The target was a GyrI-like small molecule binding domain-containing protein from Bacillota.

Target sequence: MPSDWEEKKIPASTWAVFESVGAMPDAIPKTWDRIFSEWFPSTGYEHADGPELEVYSTKGDTSSEDYRCEVWIPIVKK

Starting nanobody, numbered sequentially along the chain: QVKLQQSGGGLVQPGGSLRLSCAASESVHNIISIGWYRQAPGNQRELVATIIDGWVFLYADSVKGRFTISRDNAKNTVYLQMNNLEPGDTAVYYCNLEQQISVDDTEDYWGQGTQVTVSS

Folding the sequences together gives this model.
Amino acid sequence: MPSDWEEKKIPASTWAVFESVGAMPDAIPKTWDRIFSEWFPSTGYEHADGPELEVYSTKGDTSSEDYRCEVWIPIVKK
Amino acid sequence: QVKLQQSGGGLVQPGGSLRLSCAASESVHNIISIGWYRQAPGNQRELVATIIDGWVFLYADSVKGRFTISRDNAKNTVYLQMNNLEPGDTAVYYCNLEQQISVDDTEDYWGQGTQVTVSS
């Protein structure tokens, strides 16, 4: 029986993971700027209670423009 | 018309791994999100993992660190790698693609569903 069929539910405990690409140390601040100036304003999500995480690869050249790491932010729907 | 074809489910023991696939029948423009939801008996469909705007990955806390979503644009396919599976992961997993049709209009496409069963 379809009535919007199955509502999509976003759990209260949800993580947003953002990939940072580029040489350190500059790539991380640029990623944080993009998250807060572009992503959060364009979505219905906001930062939830809890710490942010930065997850770094132990492999790879941090001076490389191809270096990748992650920013993890707990989120909640506004 | 876009169709999402799922594969990769099944029965696995606790601690095991599965990889789910979801292939779109054609390239889709203006994708808002593509990812996976799951529904256990008696529950609503809940987010597992999704890719938003091509660069942001959402994960439910319950799967954080165990599940990984990825996409192969050349194959119009999204994958969910599920490691260290637990009985609580037992559910029907649905692929979902959300497309921006116009400024105020979006469309959801759903795959057919894939059963994942984790039991000893």

All the structures and binding effects here were computed, and none was measured.

## Variant 1

We began with three swaps in the binder's CDR2: D53->Y, F57->Y and L58->R. D53 had grazed target W39, F57 had made a backbone hydrogen bond to target V17, and L58 had nestled against target A16, W39, Y45 and I75.

The trio was predicted to destabilize the complex severely, and no reliable binding arrangement emerged. Putting arginine's charge into a hydrophobic patch was a plausible cause, though the swaps were not separated.

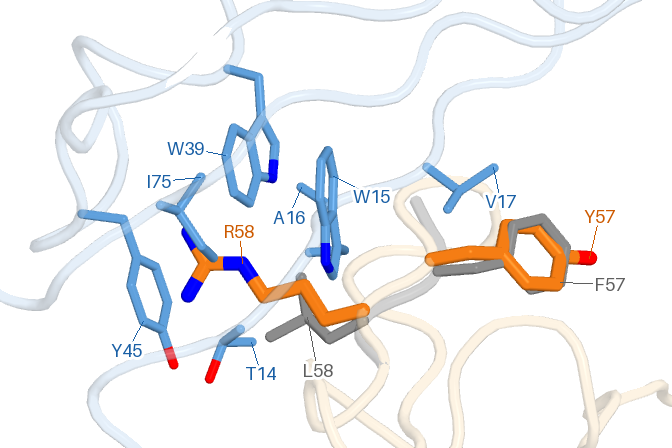
L58->R and F57->Y overlaid on the starting complex near target V17, W39 and Y45, with old side chains gray, new ones orange and target residues blue. In every panel, a dashed line is a polar contact in that particular model; some don't hold up in repeat predictions, and the text doesn't count them.

## Variant 2

Next came L58->F alone, replacing the leucine in that same patch with an aromatic ring.

This single swap was predicted to destabilize the complex greatly, leaving the binder without a dependable placement. Both side chains are hydrophobic, so the site probably cared about size and shape too.

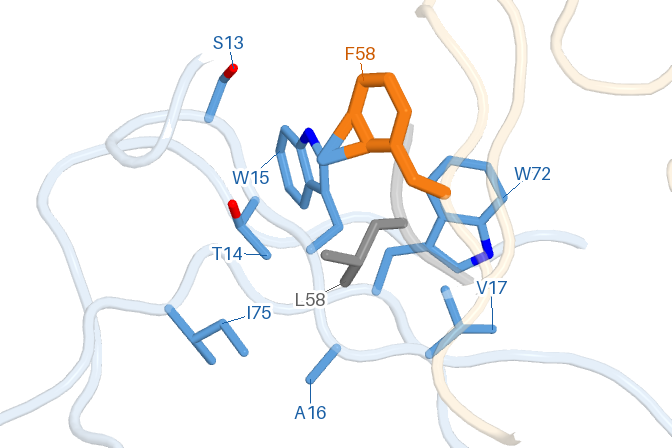
L58->F near target W15, A16 and I75.

## Variant 3

This variant combined V56->D, Y59->F and D108->E. In the binder's CDR2, V56 had touched target F18 and W39, while Y59 had bonded to the backbone of target W15 and leaned on V17. In CDR3, D108 had formed a salt bridge with target K8.

A large destabilization was predicted, with no trustworthy structure. Aspartate against aromatic rings seemed the harshest change, but the other two could have contributed.

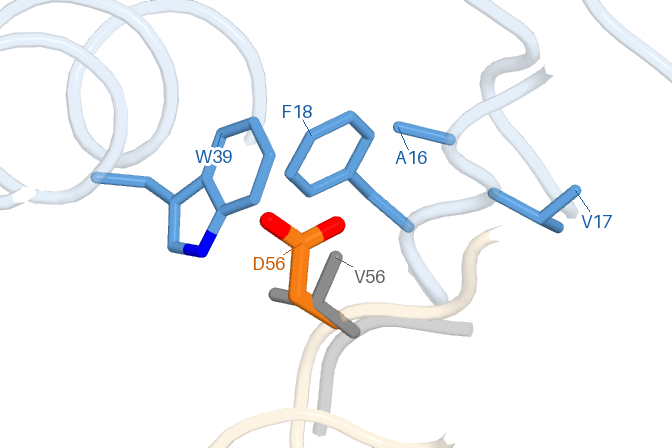
V56->D overlaid on the starting complex near target F18 and W39.

## Variant 4

Here L58->I reshaped the side chain in the hydrophobic patch, and D108->P removed the carboxylate paired with target K8.

Together they were predicted to destabilize the complex sharply, and the interface could not be modelled reliably. Proline might have cost the salt bridge and distorted CDR3, though this variant alone could not assign blame.

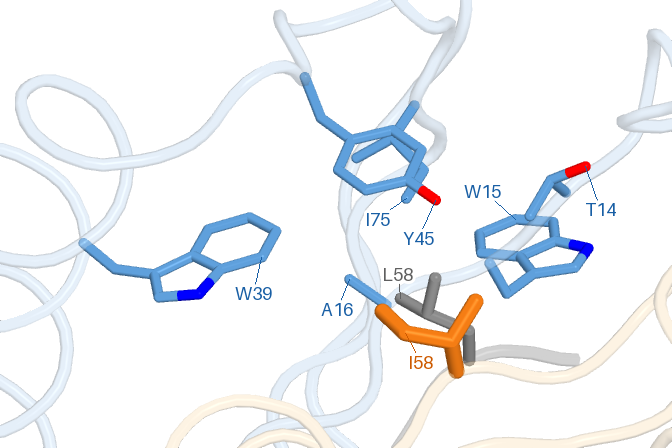
L58->I near target A16, W39, Y45 and I75.

## Variant 5

F57->M and Y59->K changed the binder residues bonded to the backbone of target V17 and W15, while D108->R reversed the charge facing target K8.

The prediction was again a far less stable complex, without a credible arrangement. Repulsion between the new arginine and the target's lysine was one possible explanation.

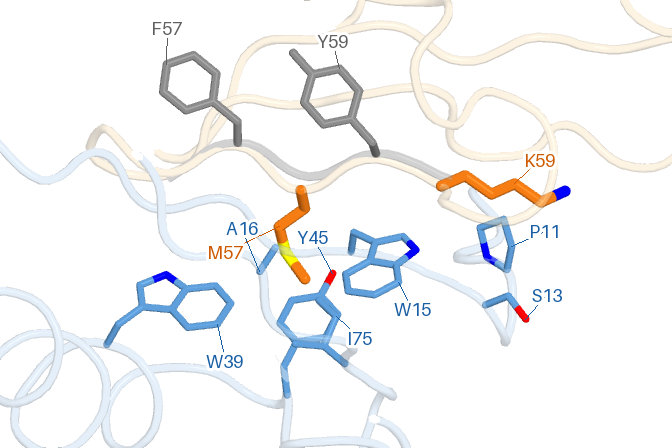
F57->M and Y59->K overlaid on the starting complex near target W15, A16 and W39.

## Variant 6

L58->I returned to the hydrophobic patch, now with Y59->V, which removed the ring resting on target V17.

Predicted stability was essentially unchanged, so the starting design remained the current lead. I58 kept target W39, Y45 and I75 but lost A16. V59 retained the backbone bond to target W15 and touched W72 instead of V17. Isoleucine could evidently fit at 58, which pointed toward D108->P as the trouble in variant 4.

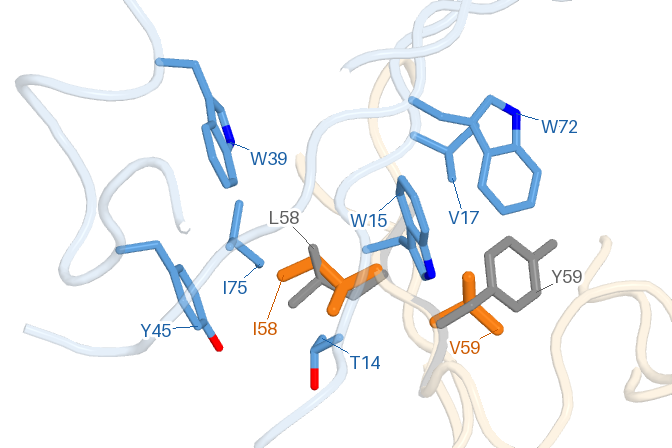
L58->I and Y59->V near target W15, W39, Y45 and W72.

## Variant 7

The swaps were F57->P, Y59->F and E98->L. The first two sat where the binder's backbone paired with target V17 and W15, and E98, in CDR3, had brushed target K8.

The complex was predicted to be heavily destabilized, and its geometry was uncertain. Proline lacks an amide hydrogen and may have broken the strand pairing, although an acid near K8 was also lost.

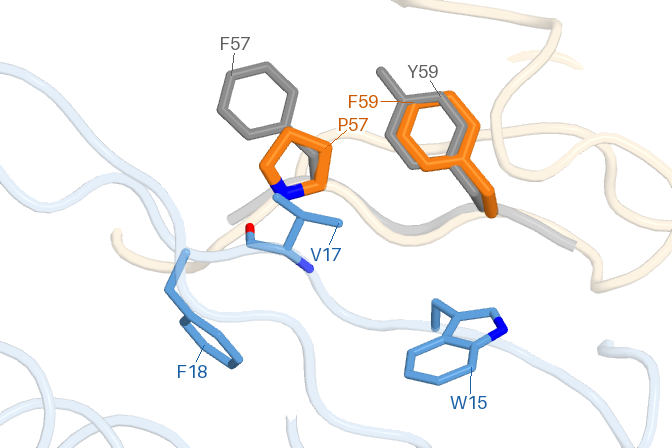
F57->P and Y59->F overlaid on the starting complex near target W15, V17 and F18.

## Variant 8

F57->R, at the backbone link to target V17, came with I34->V in CDR1 and I101->L in CDR3. Neither isoleucine had made lasting contact with the target.

These were predicted neither to stabilize nor to destabilize the complex appreciably. R57 preserved the backbone bond, and the other two stayed off the interface. Position 57 apparently did not need a ring.

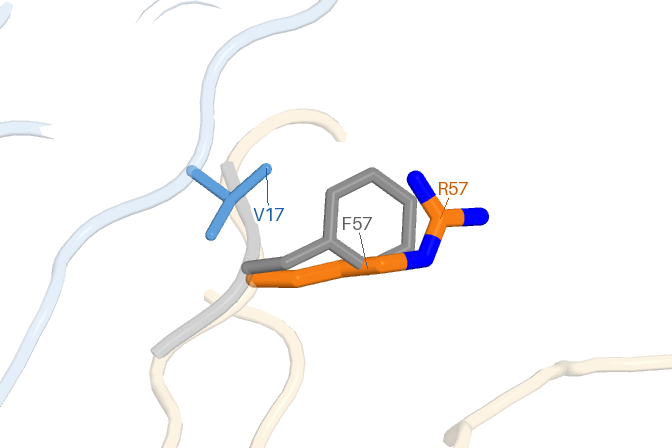
F57->R beside target V17.

## Variant 9

F57->K was tried by itself, at a residue whose only steady contact had been that backbone bond to target V17.

It was predicted to stabilize the complex, and this variant became the current lead. K57 kept the bond, while binder D53 gained a hydrogen bond to target W39 and binder Y59 reached target W72. Lysine added no contact of its own, so the benefit may have come from its neighbors settling differently.

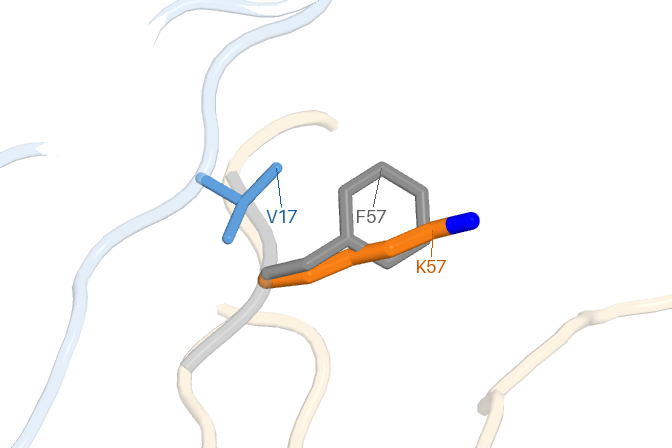
F57->K beside target V17.

## Variant 10

To the K57 design were added S33->G in CDR1, Y59->L, and D104->N in CDR3. Only Y59 had engaged the target, through the W15 backbone and against V17 and W72.

The set was predicted to stabilize the complex further, and all three swaps were carried forward. L59 held on to target W15 and W72 but released V17. Binder W55 gained a backbone bond to target E19 and contact with I35, while the binder's L47 lost target P11 and its D53 lost the bond to W39. A smaller residue at 59 may have let CDR2 pair further along the target strand, but no swap could be credited individually.

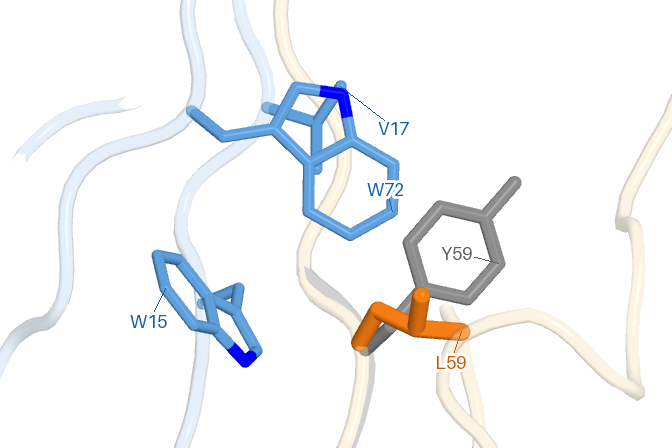
Y59->L near target W15, V17 and W72.

## Variant 11

K57->R and L59->Y altered the binder residues paired with target V17 and W15, the leucine having also touched W72.

This pair was predicted to destabilize the complex and was dropped. Both new side chains lay against target V17, and the contacts with P11 and W39 lost in variant 10 returned. However, binder W55 gave up target E19 and I35, suggesting that the previous arrangement mattered more than the contacts regained.

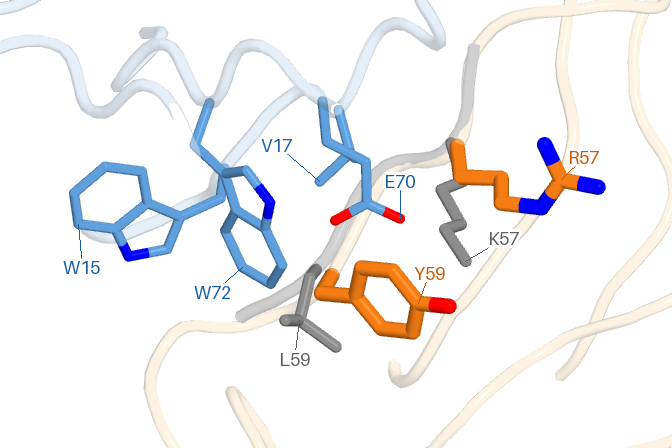
K57->R and L59->Y near target W15, V17 and W72.

## Variant 12

K57->L, L58->Y and L59->F rewrote the binder stretch that ran along target W15 to V17 and reached the patch around Y45.

A steep loss of stability was predicted, with no convincing placement. Tyrosine at 58 echoed the phenylalanine of variant 2, making a poorly fitting ring the likeliest suspect.

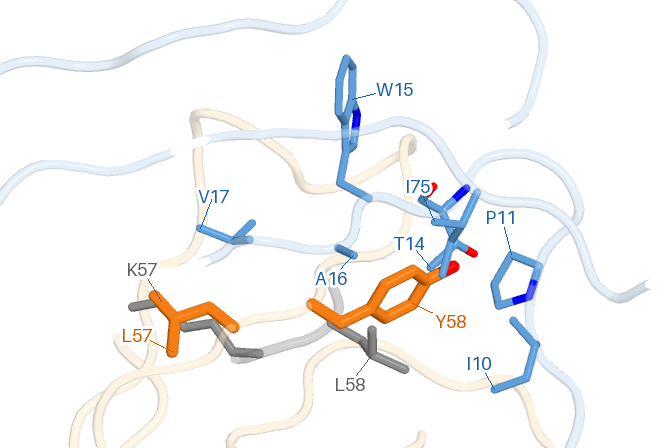
K57->L and L58->Y overlaid on the current lead's complex near target W15, A16, V17 and I75.

## Variant 13

V28->T in CDR1 and I52->L in CDR2 changed two residues that had no persistent target contact.

The two were predicted to stabilize the complex, giving a new current lead. T28 remained off the interface, L52 lightly touched target W39, and binder L58 lost its contact with that tryptophan. These small shifts did not explain the gain.

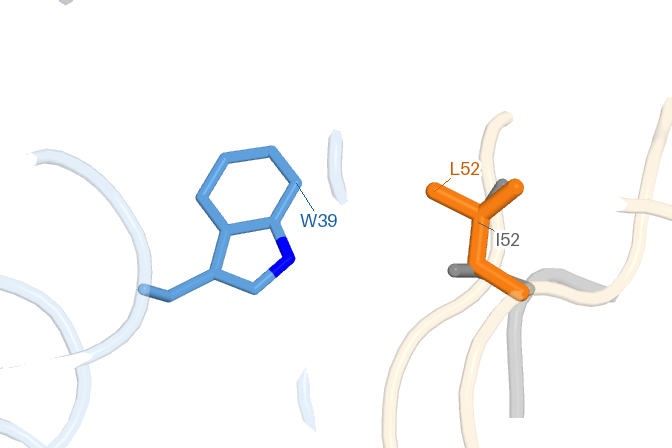
I52->L beside target W39.

## Variant 14

H29->G removed a CDR1 side chain that had not engaged the target.

The predicted stability barely moved, and the swap was not kept. G29 made no contact either, which fitted a position outside the interface, although binder W55 picked up target W39.

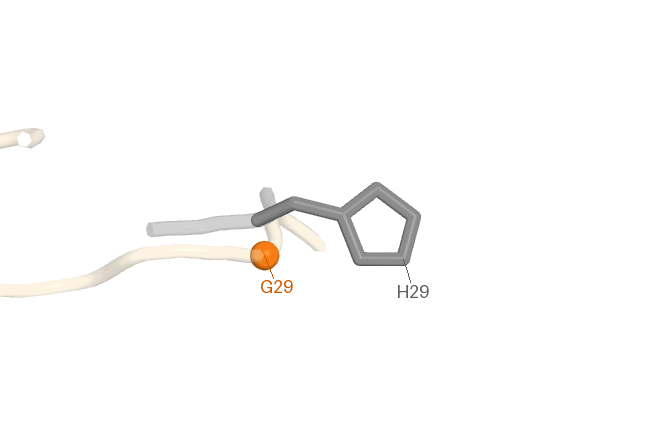
H29->G, with no target residue close enough to draw.

## Variant 15

H29->G was then paired with G54->L in CDR2, another position without a regular target partner.

Again the complex was predicted to be about as stable as the current lead's. G29 stayed clear and L54 only skimmed target E19, probably burying too little surface to matter.

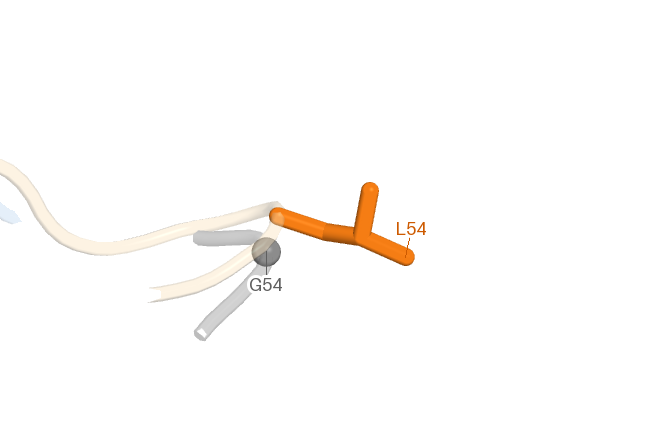
G54->L, with no target residue near enough to show.

## Variant 16

G54->L appeared this time with Q99->E in CDR3. Neither original residue had held on to the target.

No real change in stability was predicted, so the current lead stood. L54 again grazed target E19, and binder W55 touched target W39. E99 found no partner, suggesting that an extra acid offered little without a positive charge to pair with.

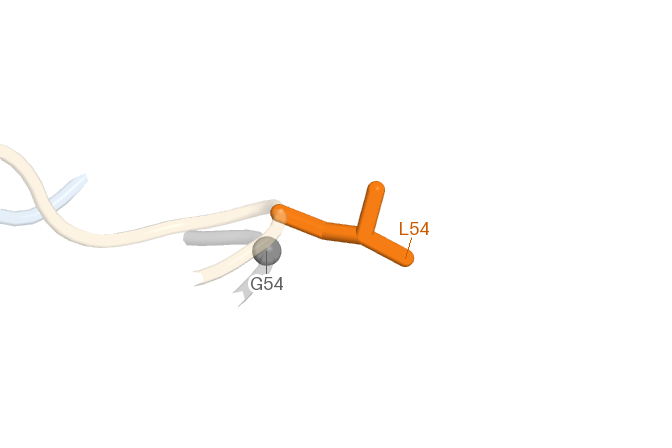
G54->L, shown without target residues because none lay close enough.

## Variant 17

W55->E replaced the CDR2 tryptophan that had rested against target F18, R34 and I35 and bonded to the backbone of E19.

The swap was predicted to destabilize the complex. E55 lost those contacts and merely brushed target V17, and binder Q44 lost a hydrogen bond to target E7. No salt bridge formed with target R34, so this site seemed to favor a broad ring over an opposite charge.

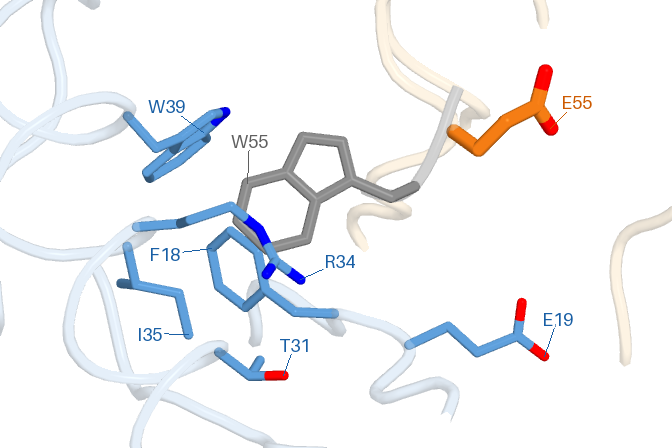
W55->E near target F18, E19, R34 and I35.

## Variant 18

L58->Q came with E98->F. In the current lead, L58 had sat against target A16, Y45 and I75, and E98 had formed a salt bridge with target K8.

Here the predicted destabilization was large, and no reliable complex was obtained. Either a polar amide in the hydrophobic patch or the missing salt bridge could have been responsible.

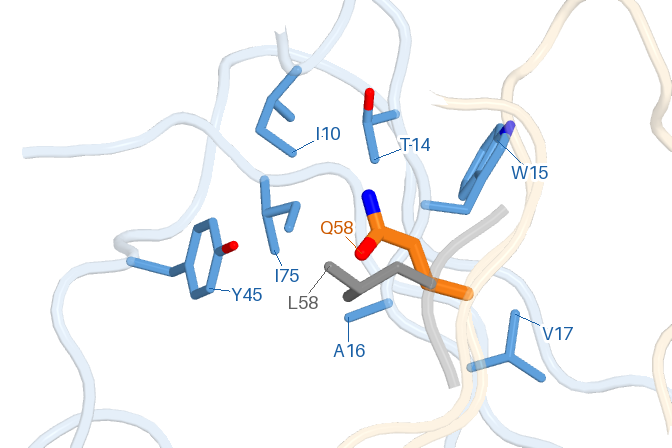
L58->Q overlaid on the current lead's complex near target A16, Y45 and I75.

## Variant 19

L52->F and L59->F put rings in place of two binder leucines. L52 had just reached target W39, while L59 had bonded to target W15 and touched W72.

The result was a predicted destabilization of the complex. F52 spread over target W39, T43 and Y45, and binder L58 regained W39, yet the added packing did not pay. F59 kept its backbone bond but traded target W72 for V17, as tyrosine had in variant 11, hinting that a ring suited this position less well.

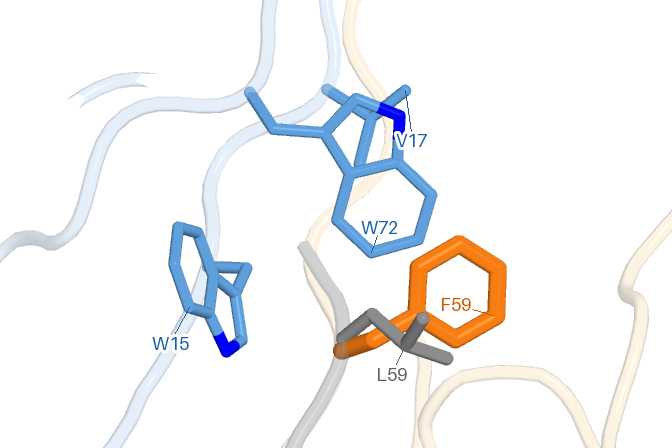
L59->F near target W15, V17 and W72.

## What the predictions favored

The best design overall was variant 13, carrying V28->T, S33->G, I52->L, F57->K, Y59->L and D104->N. Its complex was modelled with confidence and predicted to be far more stable than the starting one.

Final sequence: QVKLQQSGGGLVQPGGSLRLSCAASESTHNIIGIGWYRQAPGNQRELVATILDGWVKLLADSVKGRFTISRDNAKNTVYLQMNNLEPGDTAVYYCNLEQQISVNDTEDYWGQGTQVTVSS

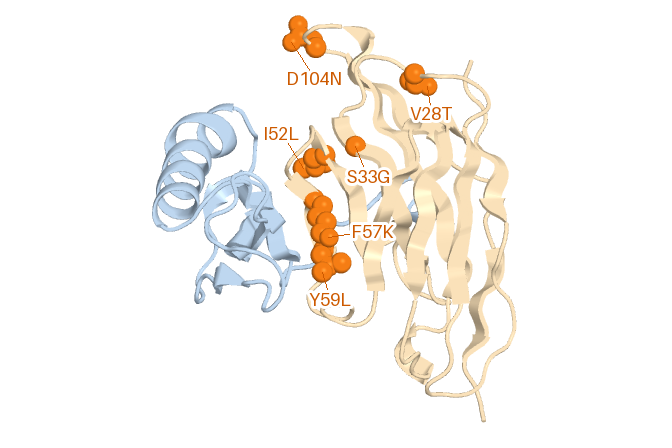
The whole final complex, with the target pale blue, the binder pale orange and side chains that differ from the start as orange spheres.

The predictions favored a binder whose backbone paired with the target's, using positions 55, 57, 59 and 61 against target E19, V17, W15 and S13. Along that stretch they preferred tryptophan at 55 for target F18, R34 and I35, and retained valine at 56 for F18 and W39. Lysine beat phenylalanine at 57. Position 58 suited a branched aliphatic side chain against target A16, Y45 and I75, and leucine at 59, beside target W72, featured in the best designs.

A second anchor, largely inherited from the start, involved target K8 and K9. Binder R45 and L47 bonded to the K9 backbone, while Y37 and W110 flanked K8, N96 hydrogen-bonded to it, and E98 and D108 supplied negative charge.

The clearest things to avoid were phenylalanine at 58 and glutamate at 55, each tested alone. Combined swaps also cautioned against polar residues at 56 or 58, proline at 57, a ring in place of L59, and disturbing the acids around target K8.